Mutations in a minibinder against PqqD

The target is coenzyme PQQ synthesis protein D (PqqD).

Target sequence: MLTKLSSSENLSVVASREQICSELQGEVVILDIKSGAYYGLNQVGASIWNFIQSPKTIQEIQDAILAEYEVAAEVCKLDISALLEDLAAKGLIEIKNEVSA

Starting binder sequence: NAASAKGPKNANGKYPYRPAKMFHVTDYDLSERELERRLRELRAELKAASKGDIRRVRRLRREIRKVEMMLKHLRIKMRALAAAAQ

Predicted complex (target, then binder):
Amino acid sequence: MLTKLSSSENLSVVASREQICSELQGEVVILDIKSGAYYGLNQVGASIWNFIQSPKTIQEIQDAILAEYEVAAEVCKLDISALLEDLAAKGLIEIKNEVSA
Amino acid sequence: NAASAKGPKNANGKYPYRPAKMFHVTDYDLSERELERRLRELRAELKAASKGDIRRVRRLRREIRKVEMMLKHLRIKMRALAAAAQ
């Protein structure tokens, strides 16, 4: 019998405060104040971005997207991970490992 | 111009899915016209909401200020680019 599962998917994610963003035609445009660079997020990316304006776990992000969009859980998980990696590489989010209980 | 980038919901109440994607928006990809269109949309919504919906009014004013800041930033960059090309 499995007694407990540990998951790295309990990472906590929040959008950086060093940016200005606005919705343009259902997408999001982000101005990174420090670099002056503009980034765009498509519809699903914008949904994730809006959700992580306050801290969220990866599981919470996945649950929100699965509730809103017609997508298989396996596909959703991979796409969320890929987007979060891109955002982290640009310094647009903060990711913290949660200490397991 | 898309009225909604999400499109209509499917029969089960969910939106069609496309992979989440981040893309670079260079100065040439972001247009003053698109920001001005967004600003006009927000100002029209604010006018419609001025009948006492205080939470919506505050949210719309905040969004308008964000777009105005982006537009100001873009215009400054466009002037600098035009000056450098001379």
């Amino acid at each position: 019998m499995l007694t407990k599962l540990s998951s790295s998917e309990n990472l906590s994610v929040v959008a950086s405060r060093e940016q200005i963003c606005s919705e343009l035609q259902g997408e999001v445009v982000i101005l990174d104040i420090k670099s002056g660079a503009y980034y765009g997020l498509n519809q699903v990316g914008a949904s994730i971005w809006n959700f992580i304006q306050s801290p969220k776990t990866i599981q919470e992000i996945q649950d929100a997207i699965l509730a809103e969009y017609e997508v298989a859980a396996e596909v959703c998980k991979l796409d969320i991970s890929a987007l979060l990696e891109d955002l982290a590489a640009k310094g647009l989010i903060e990711i913290k490992n949660e200490v397991s209980a | 111009n898309a009225a909604s980038a999400k499109g209509p919901k499917n029969a089960n109440g969910k939106y069609p899915y496309r992979p989440a994607k981040m893309f670079h928006v260079t100065d040439y990809d972001l247009s003053e016209r698109e920001l001005e269109r967004r600003l006009r949309e927000l100002r029209a919504e604010l006018k419609a909401a001025s009948k006492g919906d205080i939470r919506r009014v505050r949210r719309l004013r905040r969004e308008i200020r964000k777009v105005e800041m982006m537009l100001k930033h873009l215009r400054i960059k466009m002037r600098a680019l035009a000056a450098a090309a001379q």

All structures and binding effects described here are computed predictions, not measurements.

1. The first candidate carries L35->K/R37->K/R38->A in the binder's second helix. In the starting design, the initial baseline, L35 and R38 rest against target L24, R38 hydrogen-bonds to the backbone of target E23, and R37 grazes target Q25. The candidate comes out behind in the prediction and is dropped. It cannot be placed reliably on the target. Poorer cover for target L24 is a plausible cause, though no single mutation can be blamed.

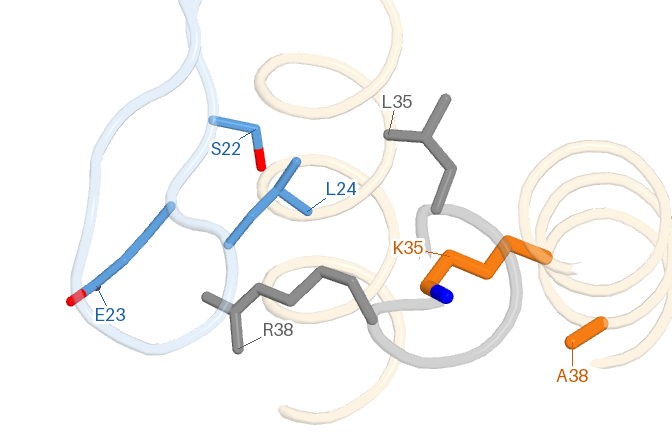
R38->A and L35->K, overlaid on the baseline pose near target S22, E23 and L24, with old side chains in gray, new ones in orange and target residues in blue. The close-ups each come from a single predicted structure, whose polar contacts are dashed; the discussion ignores those that don't recur across predictions.

2. Y17->I/P19->R/A20->Q alters the loop before the binder's strand. Y17 lies against target V44, Y69 and V71 and hydrogen-bonds to target D79; the P19 backbone bonds to target N42; and A20 touches target V44 and L83. The set is predicted to destabilize the complex and is not kept. No dependable binding arrangement emerges. This largely nonpolar patch may be poorly served by losing an aromatic ring and gaining larger polar groups.

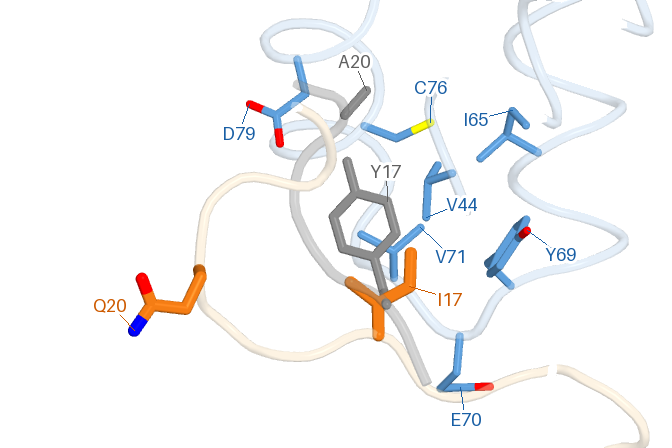
Y17->I and A20->Q, with target residues including V44, Y69, V71 and D79.

3. V25->Y enlarges a residue just past the binder's strand, which touches target Y38 and Y39 and pairs with the Y38 backbone. The prediction is essentially unchanged, so valine stays. Tyrosine makes the same contacts, although binder L35 loses touch with target L24. The tolerance probably reflects a main-chain hydrogen bond that either residue can supply.

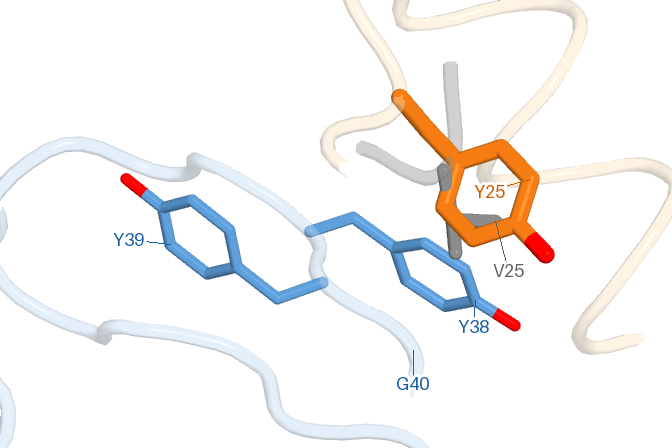
V25->Y beside target Y38, Y39 and G40.

4. K14->L/Y17->G returns to the binder's loop. K14 hydrogen-bonds to the backbone of target L66 and lies along target E68, Y69 and E70, while Y17 covers the patch around target V44. In the prediction this pair falls behind, and the baseline stands. The model finds no trustworthy placement. Glycine removes the ring and loosens the backbone, a likely cost, but the leucine may contribute too.

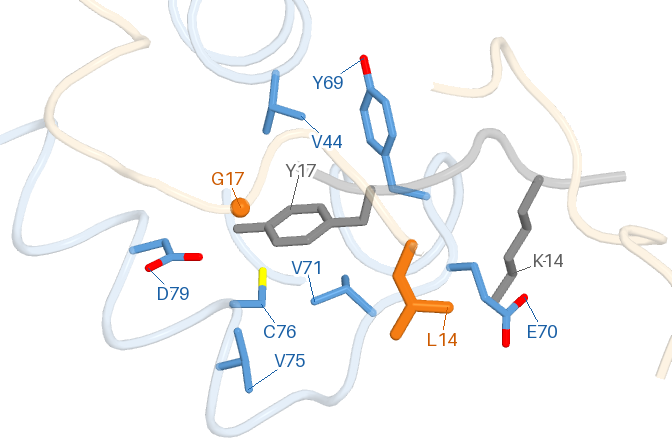
Y17->G and K14->L, overlaid on the baseline pose near target V44, Y69, E70 and D79.

5. L30->E puts an acidic group in the binder's second helix, where leucine contacts target V29 and Y38. The candidate comes out far ahead in the prediction and becomes the baseline. E30 has no lasting contact with the target. Binder L74 gains packing and a backbone hydrogen bond with target Y38, while binder H73 and F23 stop packing against target Y38 and N42, respectively. The helices may settle more favorably around Y38, but the contacts do not readily explain so large a gain.

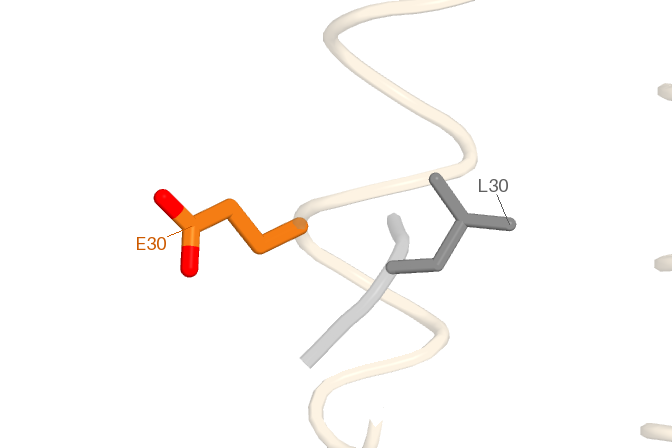
L30->E, with the earlier binder overlaid on the candidate's pose.

6. A20->R/M69->V/K77->E spans the binder's loop and third helix. A20 sits against target V44 and L83, M69 meets target I20, and K77 touches target Y38 and bonds to the backbone of target G36. A large destabilization is predicted, and the mutations are discarded. V69 and E77 hold no stable contacts, and R20 trades its position's packing for a backbone bond to target N42. Bonds to N42 also pass from binder P19 and K21 to R18 and M22. This shift suggests that arginine is too bulky here, though the helix losses may matter as well.

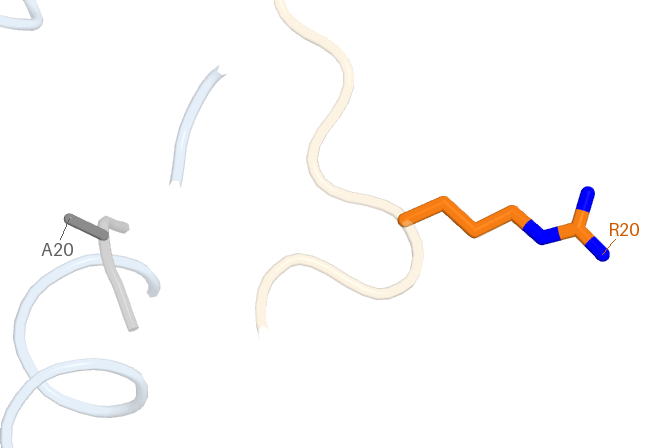
A20->R, with the earlier binder overlaid on the candidate's pose.

7. K14->G/H24->E/V25->Y changes the binder lysine lying along target E68 to E70, the strand histidine touching target Y39, and the valine paired with target Y38. This candidate trails the baseline in the prediction and is set aside. E24 adds a salt bridge to target K90, but G14 only brushes the target, and binder L35 and R38 lose contacts with target L24 and E23, respectively. Since V25->Y alone is neutral, the cost probably arises from the other mutations or from the combination.

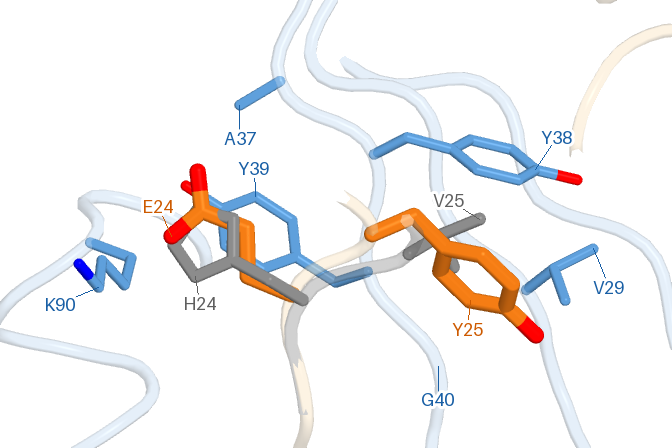
V25->Y and H24->E, with target residues including Y38, Y39 and K90.

8. F23->Q/E34->R affects the binder's strand and second helix. F23 pairs with the backbone of target G40 and leans on target G40 and L41; E34 scarcely reaches target L24. Together the mutations are predicted to stabilize the complex, and both enter the baseline. Q23 retains only the backbone pairing. R34 lies against target L24, bonds to its backbone and forms a salt bridge with target E27, while binder K66 gains a bond to the backbone of target C21. A positive charge in place of a negative one near E27 could explain the gain, but that change is not tested alone.

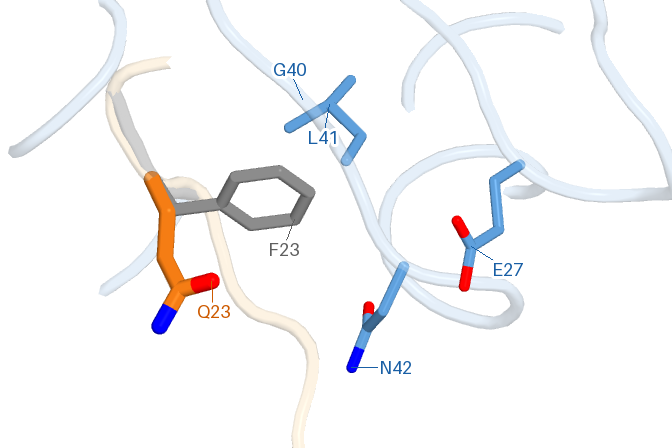
F23->Q near target E27, G40, L41 and N42.

9. K14->Y replaces the binder's loop lysine, which bonds to the backbone of target L66 and runs along target E68 to E70. Candidate and baseline come out level in the prediction, and lysine is retained. The ring covers target A67 to E70, while the L66 bond and one from binder N12 to target E70 disappear. Broader packing may offset the lost hydrogen bonds.

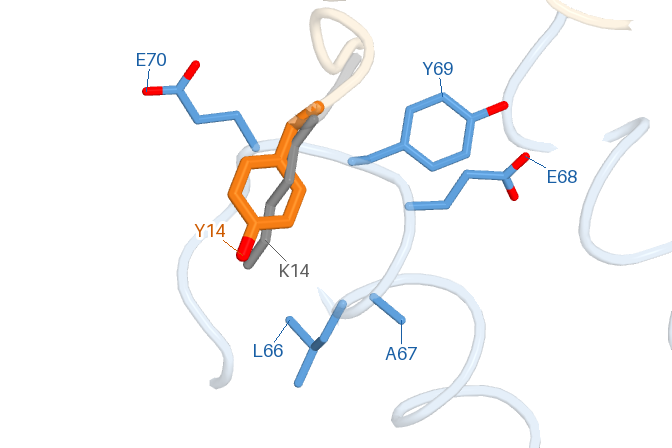
K14->Y alongside target L66 to E70.

10. K21->Q/R34->Q/K77->R changes three basic binder residues. K21 bonds through its backbone to target N42, R34 engages target L24 and E27, and K77 contacts target G36 and Y38. The prediction puts the candidate behind, leaving the baseline in place. Q21 and R77 preserve the earlier contacts, whereas Q34 loses the salt bridge and hydrogen bond and merely skims target L24. Position 34 shows the clearest change, but that does not establish it as the cause.

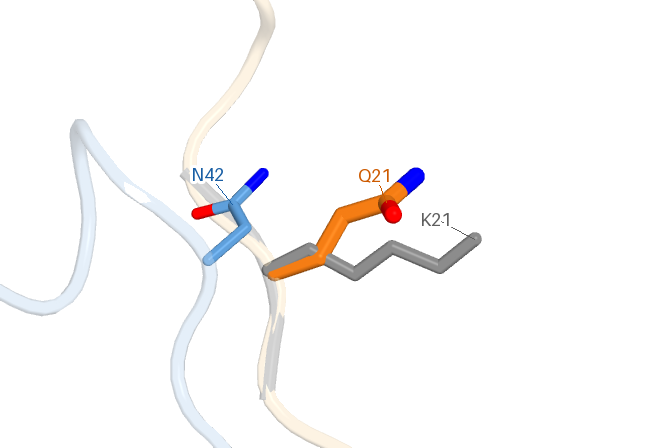
K21->Q beside target N42.

11. H24->F/K66->Q alters the binder's strand, where H24 meets target Y39, and its third helix, where K66 touches target I20 and bonds to the backbone of target C21. The pair is predicted to destabilize the complex and is not adopted. F24 reaches target A37 as well as Y39, and Q66 keeps its packing but loses the hydrogen bond. The extra nonpolar contact apparently fails to repay whatever histidine or lysine provides.

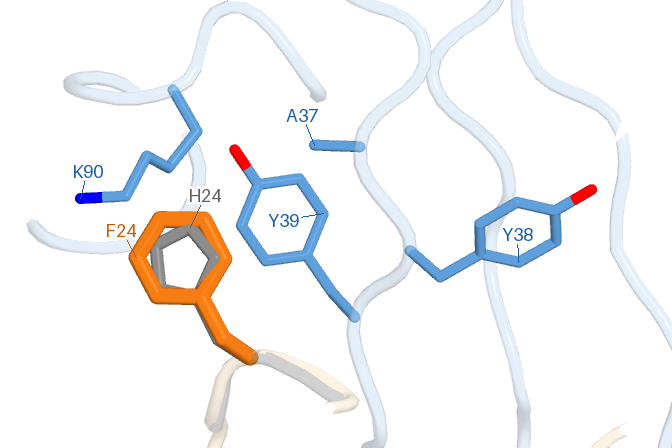
H24->F with target A37, Y38, Y39 and K90.

12. Y17->R changes only the binder's loop tyrosine, which nestles against target V44, Y69, V71 and D79 and hydrogen-bonds to D79. It comes out far behind in the prediction, so tyrosine stays. Arginine forms a salt bridge with target D79, pairs with the backbone of target E70 and touches target V71 and V75, but leaves V44 and Y69. New polar bonds seem a poor substitute for an aromatic ring on this patch, in keeping with candidates 2 and 4.

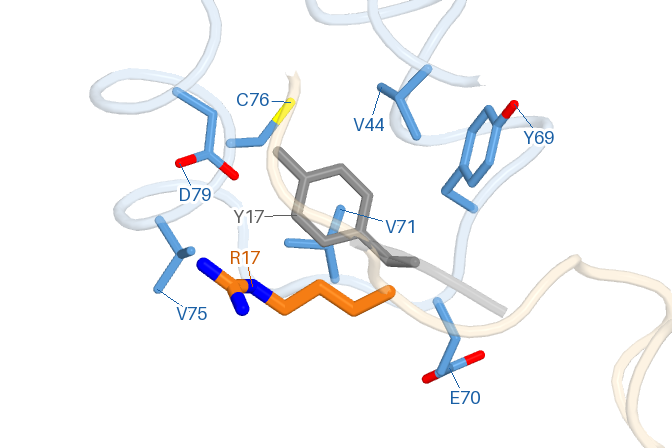
Y17->R among target residues including V44, Y69, V71, V75 and D79.

13. N12->H/R37->H/L74->D touches the binder's loop and two helices. N12 hydrogen-bonds to target E70, R37 lightly contacts target Q25, and L74 has both packing and a backbone bond with target Y38. The complex is predicted to be strongly destabilized, and none of the three is kept. H12 and D74 retain their partners, H37 makes no persistent contact, and binder K77 shifts its packing from target Y38 to G36. These modest changes explain little, though holding a carboxylate against an aromatic ring may carry a desolvation cost.

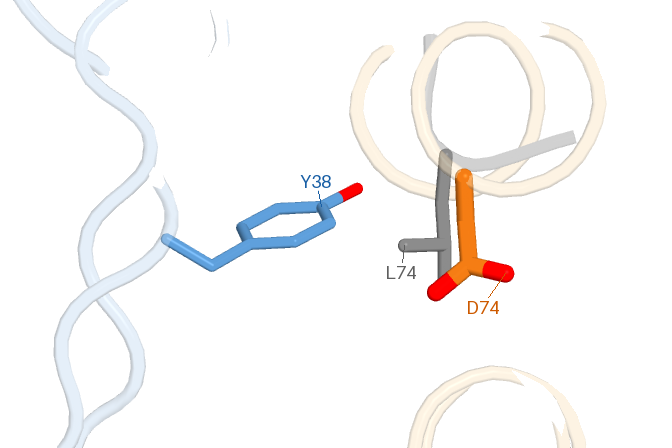
L74->D beside target Y38.

14. Q23->F/S31->L/M70->L restores the binder's strand phenylalanine and changes its second and third helices. Q23 pairs with the backbone of target G40, and S31 has no regular partner. M70 touches target I20, C21 and V29 and has a backbone bond to target Y38. This candidate moves ahead in the prediction and becomes the baseline. F23 again leans on target G40 and L41, and binder L31 covers target V29 and Y38. L70 keeps the backbone bond and contacts target I20, C21, S22 and L31. Fuller nonpolar cover of the target's strands is the likely benefit of the set.

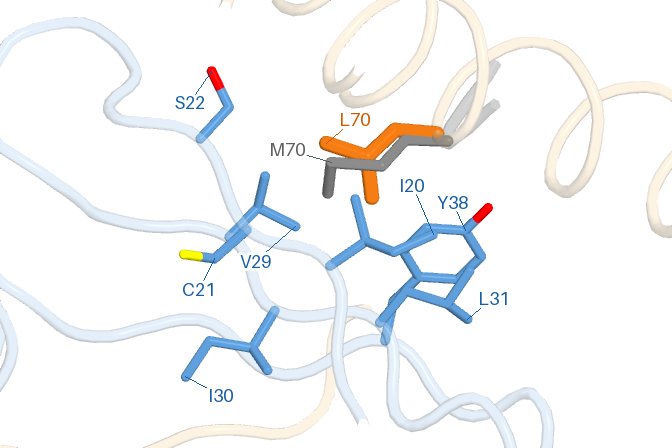
M70->L with target residues including I20, C21, S22, L31 and Y38.

15. F23->V shrinks the binder strand residue that rests on target G40 and L41. Predicted stability hardly moves, and the baseline keeps phenylalanine. Valine preserves the backbone pairing and packing with G40 but misses L41, and binder M22 loses a contact with target K90. The main chain appears to matter more here than the ring.

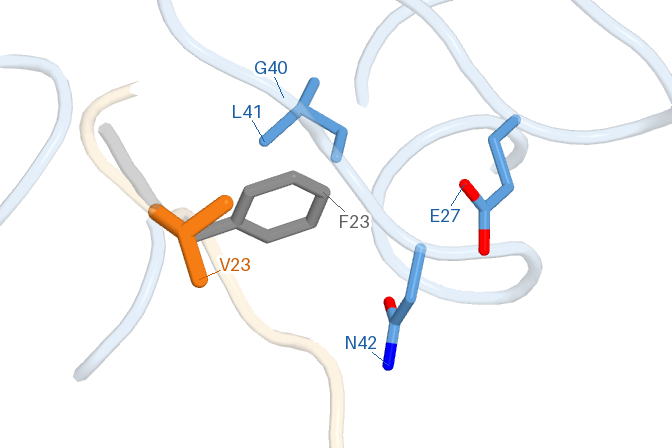
F23->V near target E27, G40, L41 and N42.

16. K21->A trims the binder loop residue whose backbone bonds to target N42. The prediction is effectively a tie, and the baseline is unchanged. Alanine makes the same bonds, although binder M22 again leaves target K90. The lysine side chain therefore seems to add little.

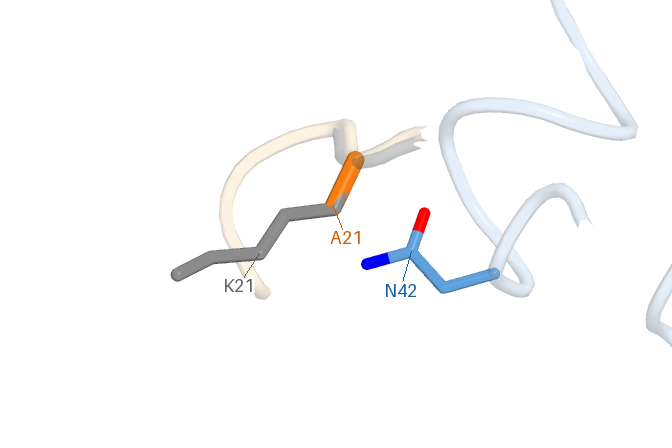
K21->A beside target N42.

17. F23->V/R34->K/H73->R combines the strand mutation with two in the binder's helices. F23 contacts target G40 and L41, R34 now bonds to target Q25 as well as L24 and E27, and H73 touches target L31. The candidate comes out neither ahead nor behind in the prediction and is not carried forward. V23 keeps the backbone pairing and R73 still meets target L31, but K34 only grazes target L24. Arginine's specific bonds thus look dispensable in this combination; retaining a positive charge may be enough.

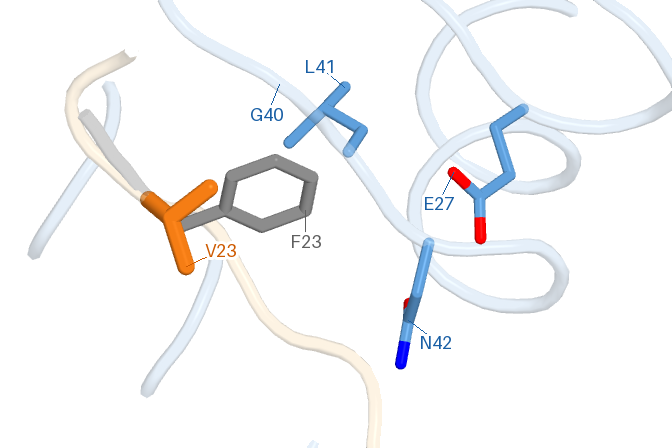
F23->V with target E27, G40, L41 and N42.

18. L70->F/L74->F places two rings on the binder's third helix. L70 contacts target I20, C21, S22 and L31, L74 lies against target Y38, and both have backbone bonds to Y38. The pair is predicted to destabilize the complex greatly and is rejected. F70 additionally packs against target V29, I30 and Y38, yet both backbone bonds vanish and binder K66 leaves target I20. The larger side chains may prop the helix out of position, though their effects cannot be separated.

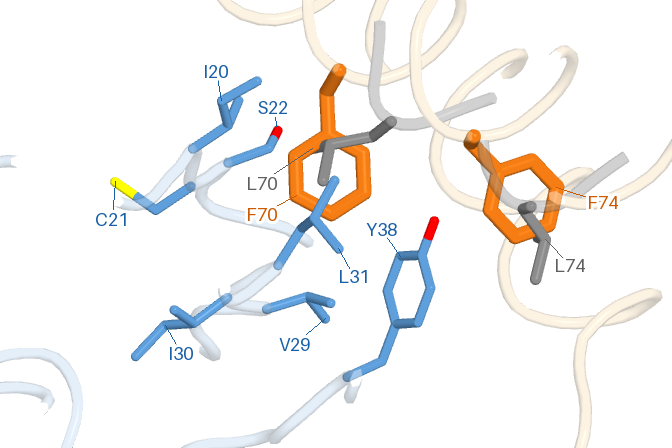
L70->F and L74->F with target residues including I20, V29, I30, L31 and Y38.

The best design overall is candidate 14, which comes out far ahead of the start in the prediction. It differs from the start by L30->E/S31->L/E34->R/M70->L.

Final binder sequence: NAASAKGPKNANGKYPYRPAKMFHVTDYDELERRLERRLRELRAELKAASKGDIRRVRRLRREIRKVEMLLKHLRIKMRALAAAAQ

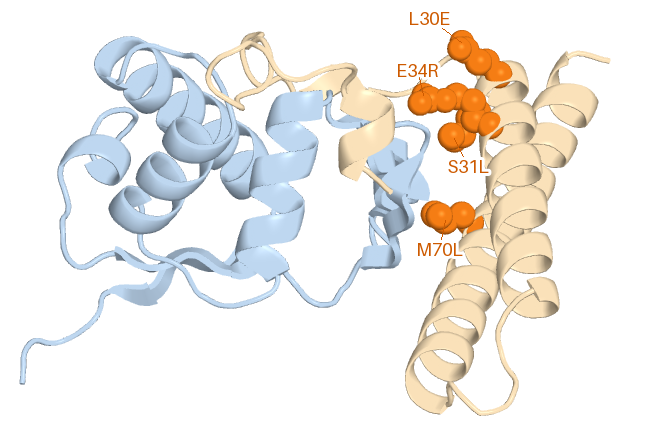
The final complex, with the target in pale blue, the binder in pale orange and the side chains that differ from the start as orange spheres.

Against PqqD, the predictions favor a binder whose main chain at positions 21, 23 and 25 pairs with target N42, G40 and Y38. Side chains there have some freedom: alanine, valine and tyrosine, respectively, are each tolerated. Within that stretch, binder M22 contacts target Y39, L41 and L87, though no alternative is tested. In the preceding loop, the favored residues are tyrosine at 17, covering target V44, Y69 and V71, and probably a small side chain at 20. Either lysine or tyrosine at 14 can lie along target E68 to E70.

On the binder's helices, the predictions favor glutamate over leucine at 30, the only gain traced to a single mutation. With less certainty, they favor leucines at 31, 70 and 74 over the target surface around I20, V29 and Y38, and a positive side chain at 34 near target E27. They argue against replacing binder Y17 and, on the evidence of combined mutations, against a bulky residue at 20, aspartate at 74, phenylalanines at both 70 and 74, and stripping away the contacts of L35 and R38. An added salt bridge or wider packing does not by itself improve predicted binding when existing packing or backbone bonds are lost along the way.